# Tuning a minibinder against a Macrococcus HIT family protein

The target is a HIT family protein from Macrococcus: MKSESCHFCHQLAADQVLYETLHFKVVMDIDPIQEGHLLLIVKRHVMNYLHLKEEELTDLMNLQRQIIGIFENELDTGVTLVMNNGRMMDQQTHFHVHLIPRYQHDGFWDDTAVRERPLNIDRLIHLLKET

The starting minibinder is: MSKEELAAKYREHRALVKKGGPGNNARAAELLAEMASHPDFPQLSIIGQLKVKKALRRGSPSPIAADILYQEFR

Backbone model:
């Protein structure tokens, strides 16, 4: 399924795709945080991790493990995986995971800022224990 | 920064980038820095913050970074 406003549905040229599984395309981020910054993009127009099918989840897990191995074992980098999920996802995209190569003292976390918000921690803990 | 101020900076940024050239690109980069000084900058996603900060460090007029800021704060 495609959405007219979605960049990943309409603007991924075939020559941008570096690797492909049954359910995912791997591309280079066009504005990389570090060289080798990859996106794992689900082929179906899905807006939330919660809506991935079981076979898509298994595919993603295997793909993440494969690429982490390439970075750590073959290219000698660390890796940070980032997912902005659901309502935090950038507009005009669909579900994707960032894989970003990392190095000691690369400053990745030094320039970010967070405005703190309260959360009902007791309720979170209670809900977790009910699972 | 008001939403009107943000929109004005974004429109000027887009116009300068379209014209291009070192002077226009330098001014567009200054506008990007002004947009990035938005007091709610921490509300950007972590990826958004990192991309904007990278553009600022490079002195880039980055249309991608300007879009990130405008989409979030408009």
């Amino acid at each position: 399924m495609k959405s007219e406003s979605c960049h990943f549905c309409h603007q991924l040229a075939a020559d941008q795709v570096l690797y492909e599984t049954l359910h995912f395309k791997v591309v280079m981020d066009i504005d990389p945080i570090q060289e080798g910054h990859l996106l794992l993009i689900v082929k179906r127009h899905v807006m939330n991790y919660l809506h991935l099918k079981e076979e898509e989840l298994t595919d993603l897990m295997n793909l993440q493990r494969q690429i982490i191995g390439i970075f750590e074992n073959e290219l000698d980098t660390g890796v940070t995986l980032v997912m902005n999920n659901g309502r935090m996802m950038d507009q005009q995209t669909h579900f994707h995971v960032h894989l970003i190569p990392r190095y000691q003292h690369d400053g990745f976390w030094d320039d970010t800022a967070v405005r703190e918000r309260p959360l009902n921690i007791d309720r979170l803990i209670h809900l977790l224990k009910e699972t | 920064m008001s939403k009107e101020e943000l929109a004005a900076k974004y429109r000027e940024h887009r116009a300068l980038v379209k014209k291009g050239g070192p002077g226009n690109n330098a001014r567009a980069a200054e506008l990007l820095a002004e947009m990035a000084s938005h007091p709610d900058f921490p509300q950007l996603s972590i990826i958004g913050q990192l991309k904007v900060k990278k553009a600022l460090r490079r002195g880039s007029p980055s249309p991608i970074a300007a879009d990130i800021l405008y989409q979030e704060f408009r």

Every verdict on binding here is a prediction drawn from computed structures, with nothing measured.

## Helix 3 and the loop before it

The first mutant, P42N/I47P/I64E, is predicted to be strongly deleterious. In the starting binder, loop residue P42 rests on the target's A113 and V114, I47 in helix 3 meets target I33, V82 and H98, and I64 in helix 4 lies against target I30 and D31. The mutant has no reliable modeled placement. Proline may distort helix 3, and glutamate may repel D31, but the effects cannot be separated. The starting design remains the template, the sequence on which the next mutant is built.

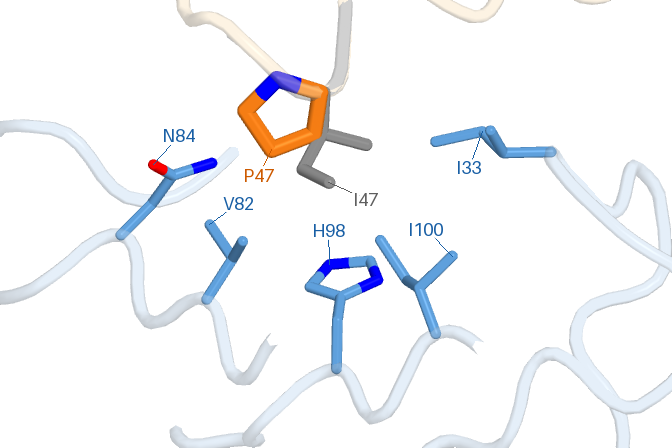
I47P overlaid on the template's pose, with the old side chain in gray, the new one in orange, and target I33, V82, N84, H98 and I100 in blue. Here and below, any dashes link polar atoms that lie close in one sampled model; the text follows the consensus of the predictions, so the two can differ.

Q43W/I47T/L50I is predicted to be beneficial. In the loop, Q43 only grazes target R115, whereas the broad ring of W43 lies against target R87 and M88. T47 keeps the old isoleucine's neighbors and adds a hydrogen bond to target N84, suggesting that a small hydroxyl-bearing side chain suits this partly polar spot. I50, like leucine, touches target I33, F108 and T112. Elsewhere, the binder's S45, K54 and Q71 also gain contacts. No substitution can take sole credit, and all three enter the template.

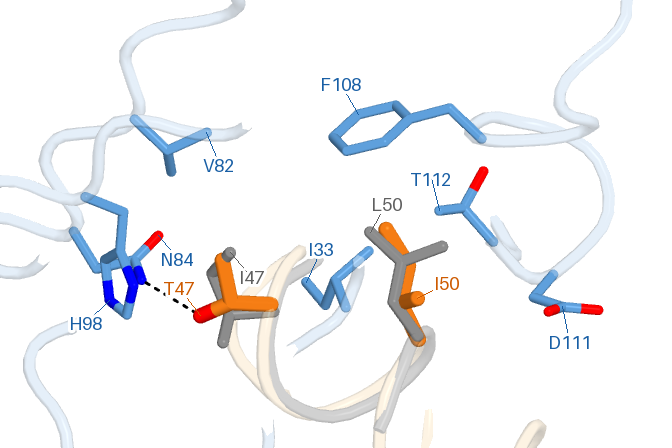
I47T and L50I among target I33, V82, N84, H98, F108 and T112.

S45Q/I50K/R57F is predicted to do serious harm. The template's small loop residue S45 touches target N84 and hydrogen bonds to target D90, while R57 in helix 3 forms a salt bridge with target D111. The mutant cannot be placed with confidence. Plausibly, glutamine crowds the loop, lysine brings charge into I50's largely nonpolar surroundings, and phenylalanine forfeits the salt bridge.

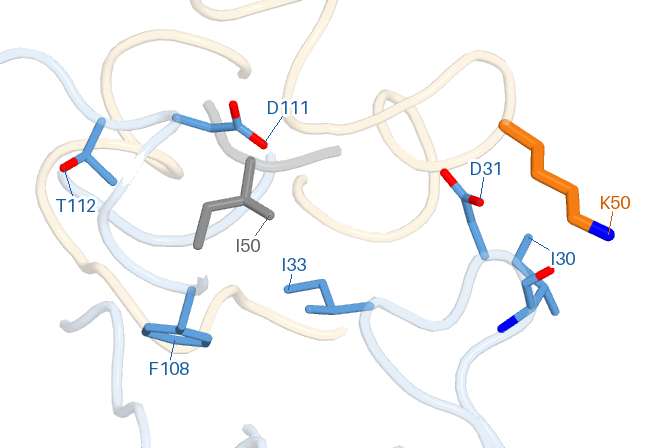
I50K on the template's pose, near target I33, F108, D111 and T112.

## Across helices 3 and 4

For K51H/Q71S/E72L, the predicted effect is highly deleterious. K51 in helix 3 pairs with target D29 and leans on target D31 and I33. In helix 4, Q71 rests on target Q91, which E72 only brushes. No dependable complex emerges. Histidine, shorter and mostly uncharged, seems a poor replacement for lysine beside acidic residues, although the helix 4 substitutions may contribute.

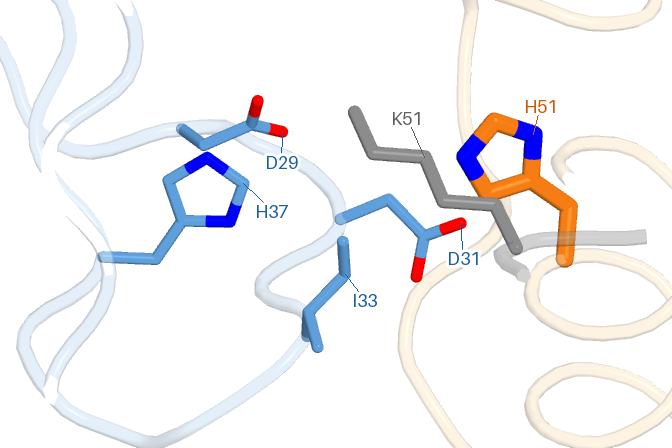
K51H on the template's pose, beside target D29, D31, I33 and H37.

I46F/T47L/Q71N is predicted to be very harmful. I46, early in helix 3, fits against target W109 and T112, and a rigid phenyl ring may be too bulky there. Leucine cannot make T47's side-chain hydrogen bond to target N84, and asparagine shortens the reach toward target Q91. With no trustworthy placement for the mutant, these explanations remain inferences.

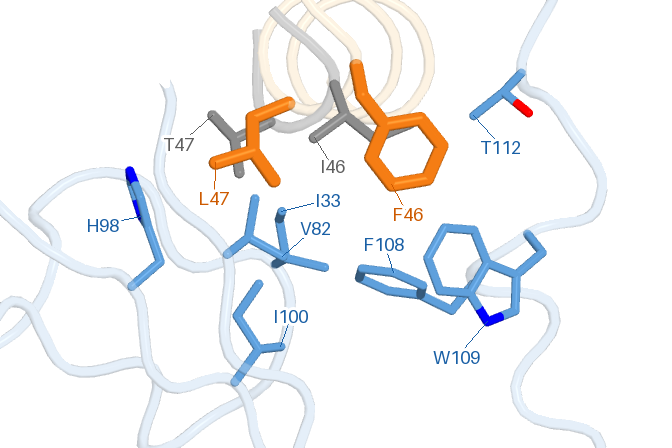
T47L and I46F with target I33, V82, H98, W109 and T112.

R74Q is predicted to be neutral. Neither side chain holds a steady target contact from this position at the binder's tail. Binder E72 gains a hydrogen bond to the backbone of target Q91, while W43 loses touch with target R87. The template keeps R74.

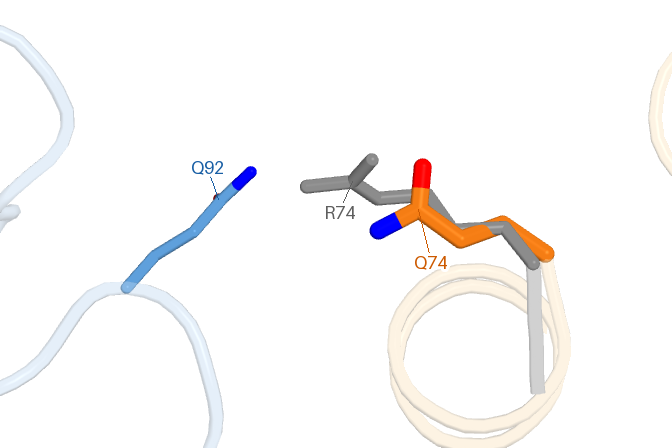
R74Q shown with target Q92.

## The polar side chains of helix 3

L44A/K51R/R58P is predicted to be severely deleterious. Loop residue L44 and helix residue R58 make only glancing contact with target M88 and D31, respectively, yet the mutant finds no convincing binding position. Proline may disrupt helix 3, and arginine, though still positive, may not reproduce K51's fit against target D29.

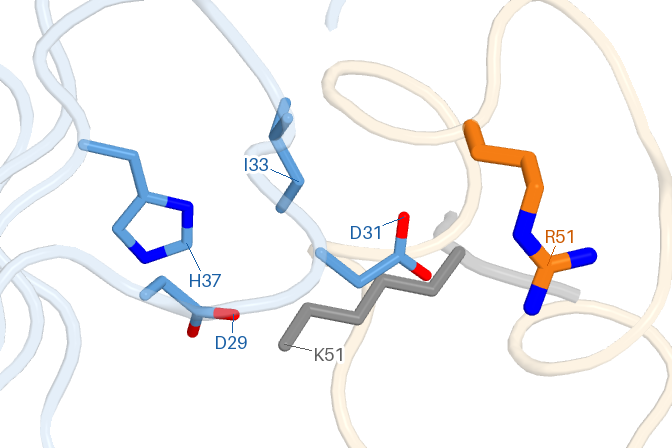
K51R overlaid on the template's pose, with target D29, D31, I33 and H37.

On its own, Q49M is predicted to be very harmful. The template's Q49 hydrogen bonds to the backbone of target A113. Methionine is similar in size but has no side-chain donor, and the modeled complex becomes uncertain, which suggests that this bond helps position helix 3.

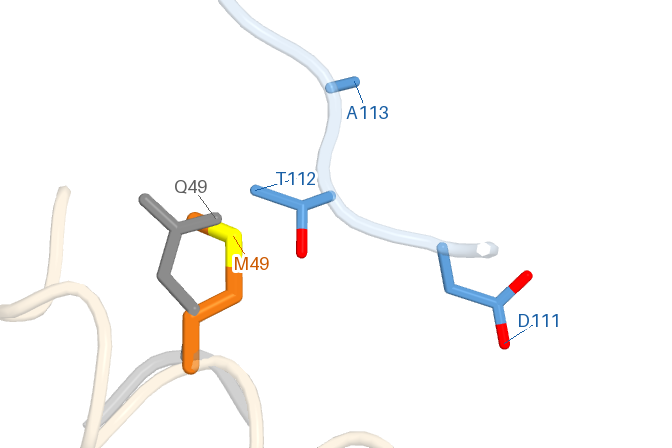
Q49M beside target D111, T112 and A113.

The charge reversal K54E is predicted to be strongly deleterious. K54 donates hydrogen bonds to the target backbone at P32 and I33. Glutamate cannot do this, and it brings negative charge to an already acidic surface. Either could explain why the mutant lacks a reliable placement.

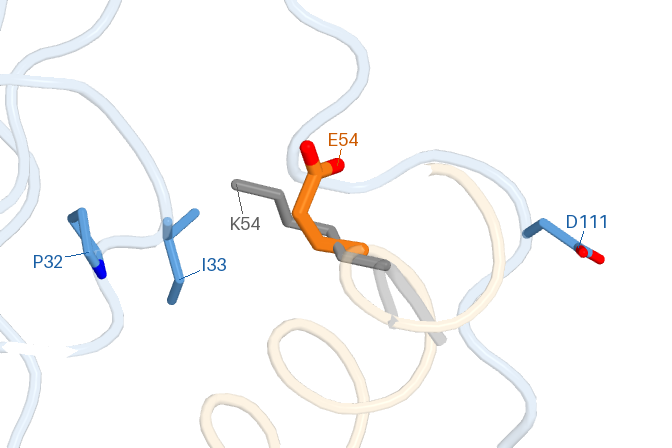
K54E near target P32, I33 and D111.

## Helix 4 and the nonpolar contacts

Q71L is predicted to be helpful. Where glutamine touches target Q91, leucine lies against both Q91 and Q92. Even polar target residues offer nonpolar surface along their carbon chains, and leucine probably makes better use of it. L71 joins the template.

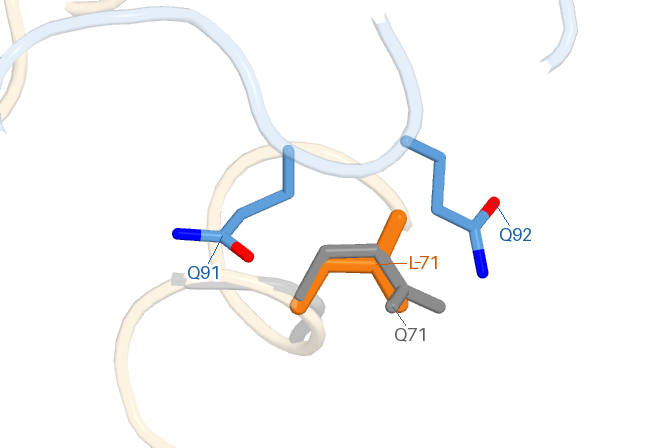
Q71L alongside target Q91 and Q92.

T47L/I50Q/E72F is predicted to cause major harm. The mutant has no well-defined position on the target. Leucine removes T47's hydroxyl near target N84, and glutamine puts a polar amide where I50 meets target I33 and F108. These look likelier causes than replacing E72, which hardly reaches target Q91, but none is tested alone.

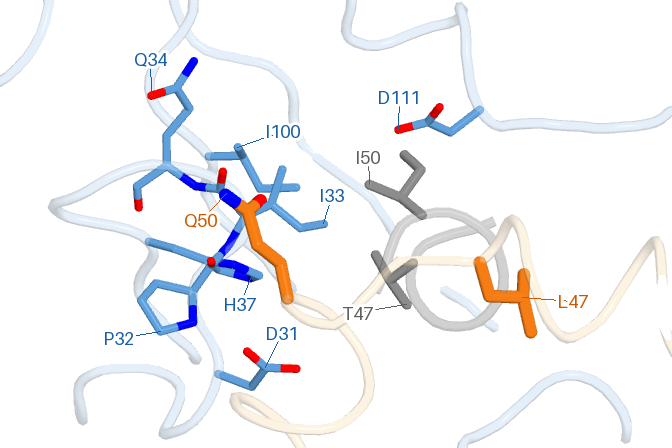
T47L and I50Q on the template's pose, with target D31, P32, I33, H37, I100 and D111.

The prediction for I46W/K51R/I64E is strongly deleterious. In this template, I46 nestles among target V82, W109 and T112, where tryptophan may not fit. Arginine could disturb K51's salt bridge to target D29, and glutamate replaces I64's nonpolar contact with a like charge beside target D31. The modeled complex is too uncertain to distinguish these possibilities.

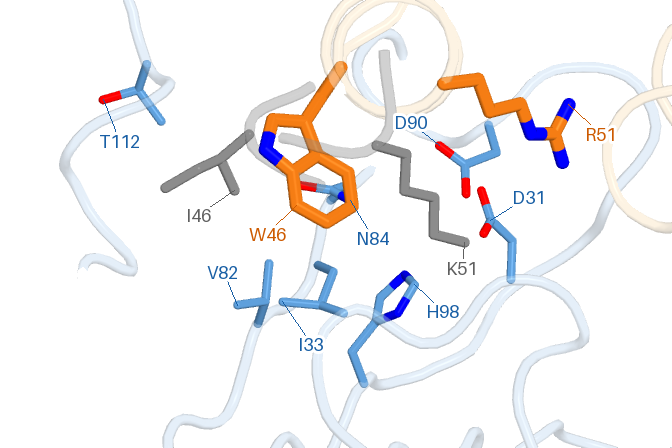
I46W and K51R on the template's pose, among target D31, I33, V82, N84, H98 and T112.

I50R alone is predicted to be highly harmful. A compact hydrocarbon against target I33, F108 and T112 gives way to a long, charged side chain, and no credible placement remains. This fits the earlier mutants carrying lysine or glutamine here, and suggests that the patch needs a nonpolar partner.

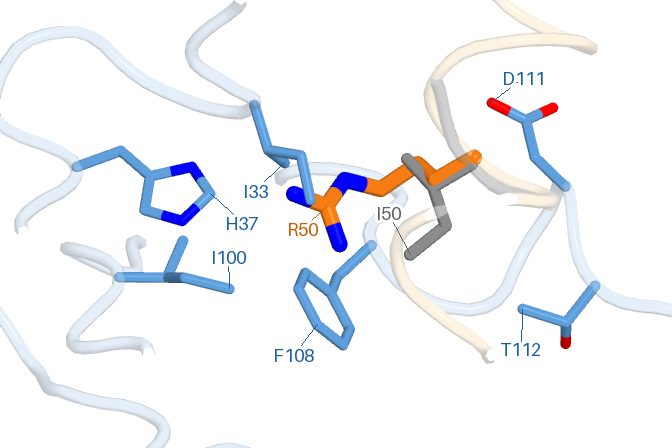
I50R overlaid on the template's pose, near target I33, F108, D111 and T112.

## Around the edges of the interface

K53I is predicted to be severely deleterious. K53 in helix 3 lies against target D111 without a modeled salt bridge, so its contacts do not fully explain why the mutant cannot be reliably positioned. Lysine's flexibility, or its positive charge near the aspartate, may matter.

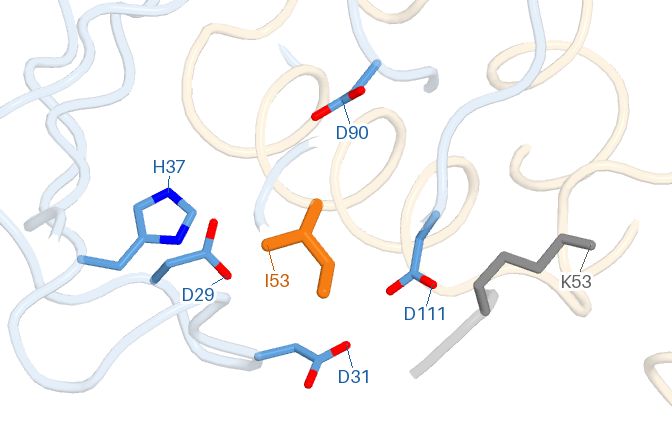
K53I on the template's pose, with target D29, D31, H37, D90 and D111.

E72R is predicted to be strongly beneficial. Glutamate merely skims target Q91, but arginine reaches from helix 4 to hydrogen bond with the target backbone at M88 and M89. Its length and donor groups probably let it use carbonyl oxygens that glutamate cannot. The salt bridge from binder D40 to target R115, seen in the starting design, also returns. R72 is carried into the template.

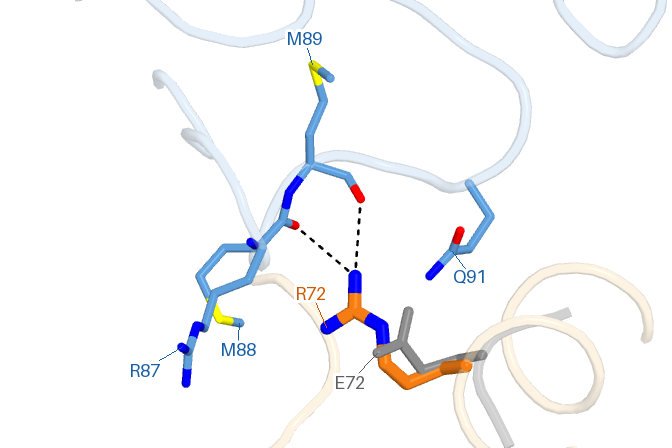
E72R with target R87, M88, M89 and Q91.

P42N/I50L/L71N is predicted to be very harmful. N42 scarcely reaches target A113, L50 lacks I50's contact with target T112, and N71 keeps target Q91 but loses Q92. The binder's P39 and D40 also let go of target R115, and Q49 loses its bond to A113. New polar links from binder I46, T47 and K54 to target N84, H98 and D31, respectively, apparently do not compensate. Loosening along the target's T112 to R115 stretch is a plausible cause, though no one substitution can be blamed. The template stays unchanged.

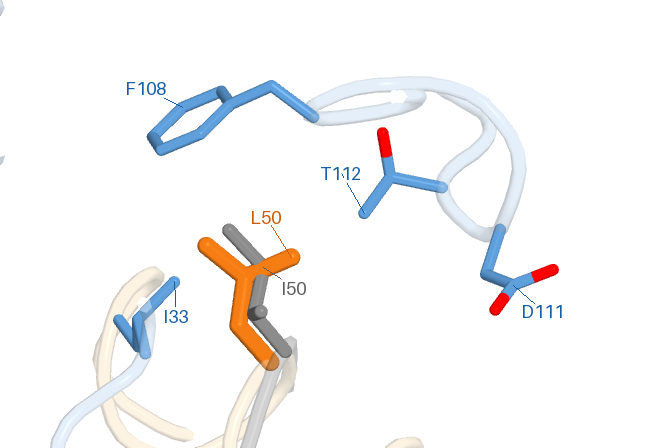
I50L beside target I33, F108, D111 and T112.

## The whole interface

The best design carries Q43W/I47T/L50I/Q71L/E72R, a combination predicted to be strongly beneficial relative to the start.

Its sequence is: MSKEELAAKYREHRALVKKGGPGNNARAAELLAEMASHPDFPWLSITGQIKVKKALRRGSPSPIAADILYLRFR

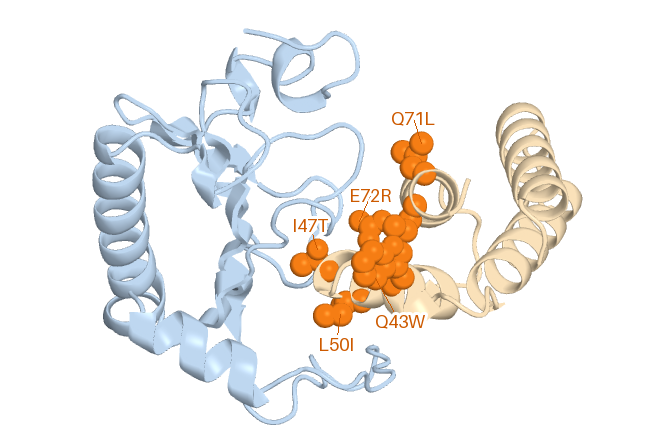
The final complex, with the target in pale blue, the binder in pale orange, and side chains that differ from the start as orange spheres.

The predictions favor a binder with compact side chains at the center of helix 3. That means isoleucine at 46 and 50, against the target surface formed by I33, V82, F108, W109 and T112, and threonine at 47 to hydrogen bond with target N84. Around them, they favor a donor at 49 for the backbone of target A113, and positive side chains at 51, 53, 54 and 57 facing target D29, D111 and the backbone of P32 and I33.

On helix 4, the favored residues are leucine at 71, against target Q91 and Q92, and arginine at 72, for the backbone of target M88 and M89. Each is supported by a single substitution. The evidence is less direct for the binder's nonpolar P42 and I64, aromatic W43 and small polar S45, which change only in combinations, and for P39 and D40, which hold target R115 but are never varied.

The predictions most clearly disfavor arginine at 50, methionine at 49, isoleucine at 53 and glutamate at 54. The combined mutants also caution against aromatic bulk at 46, leucine at 47, other polar residues at 50, replacing K51, an acid at 64, and proline within helix 3.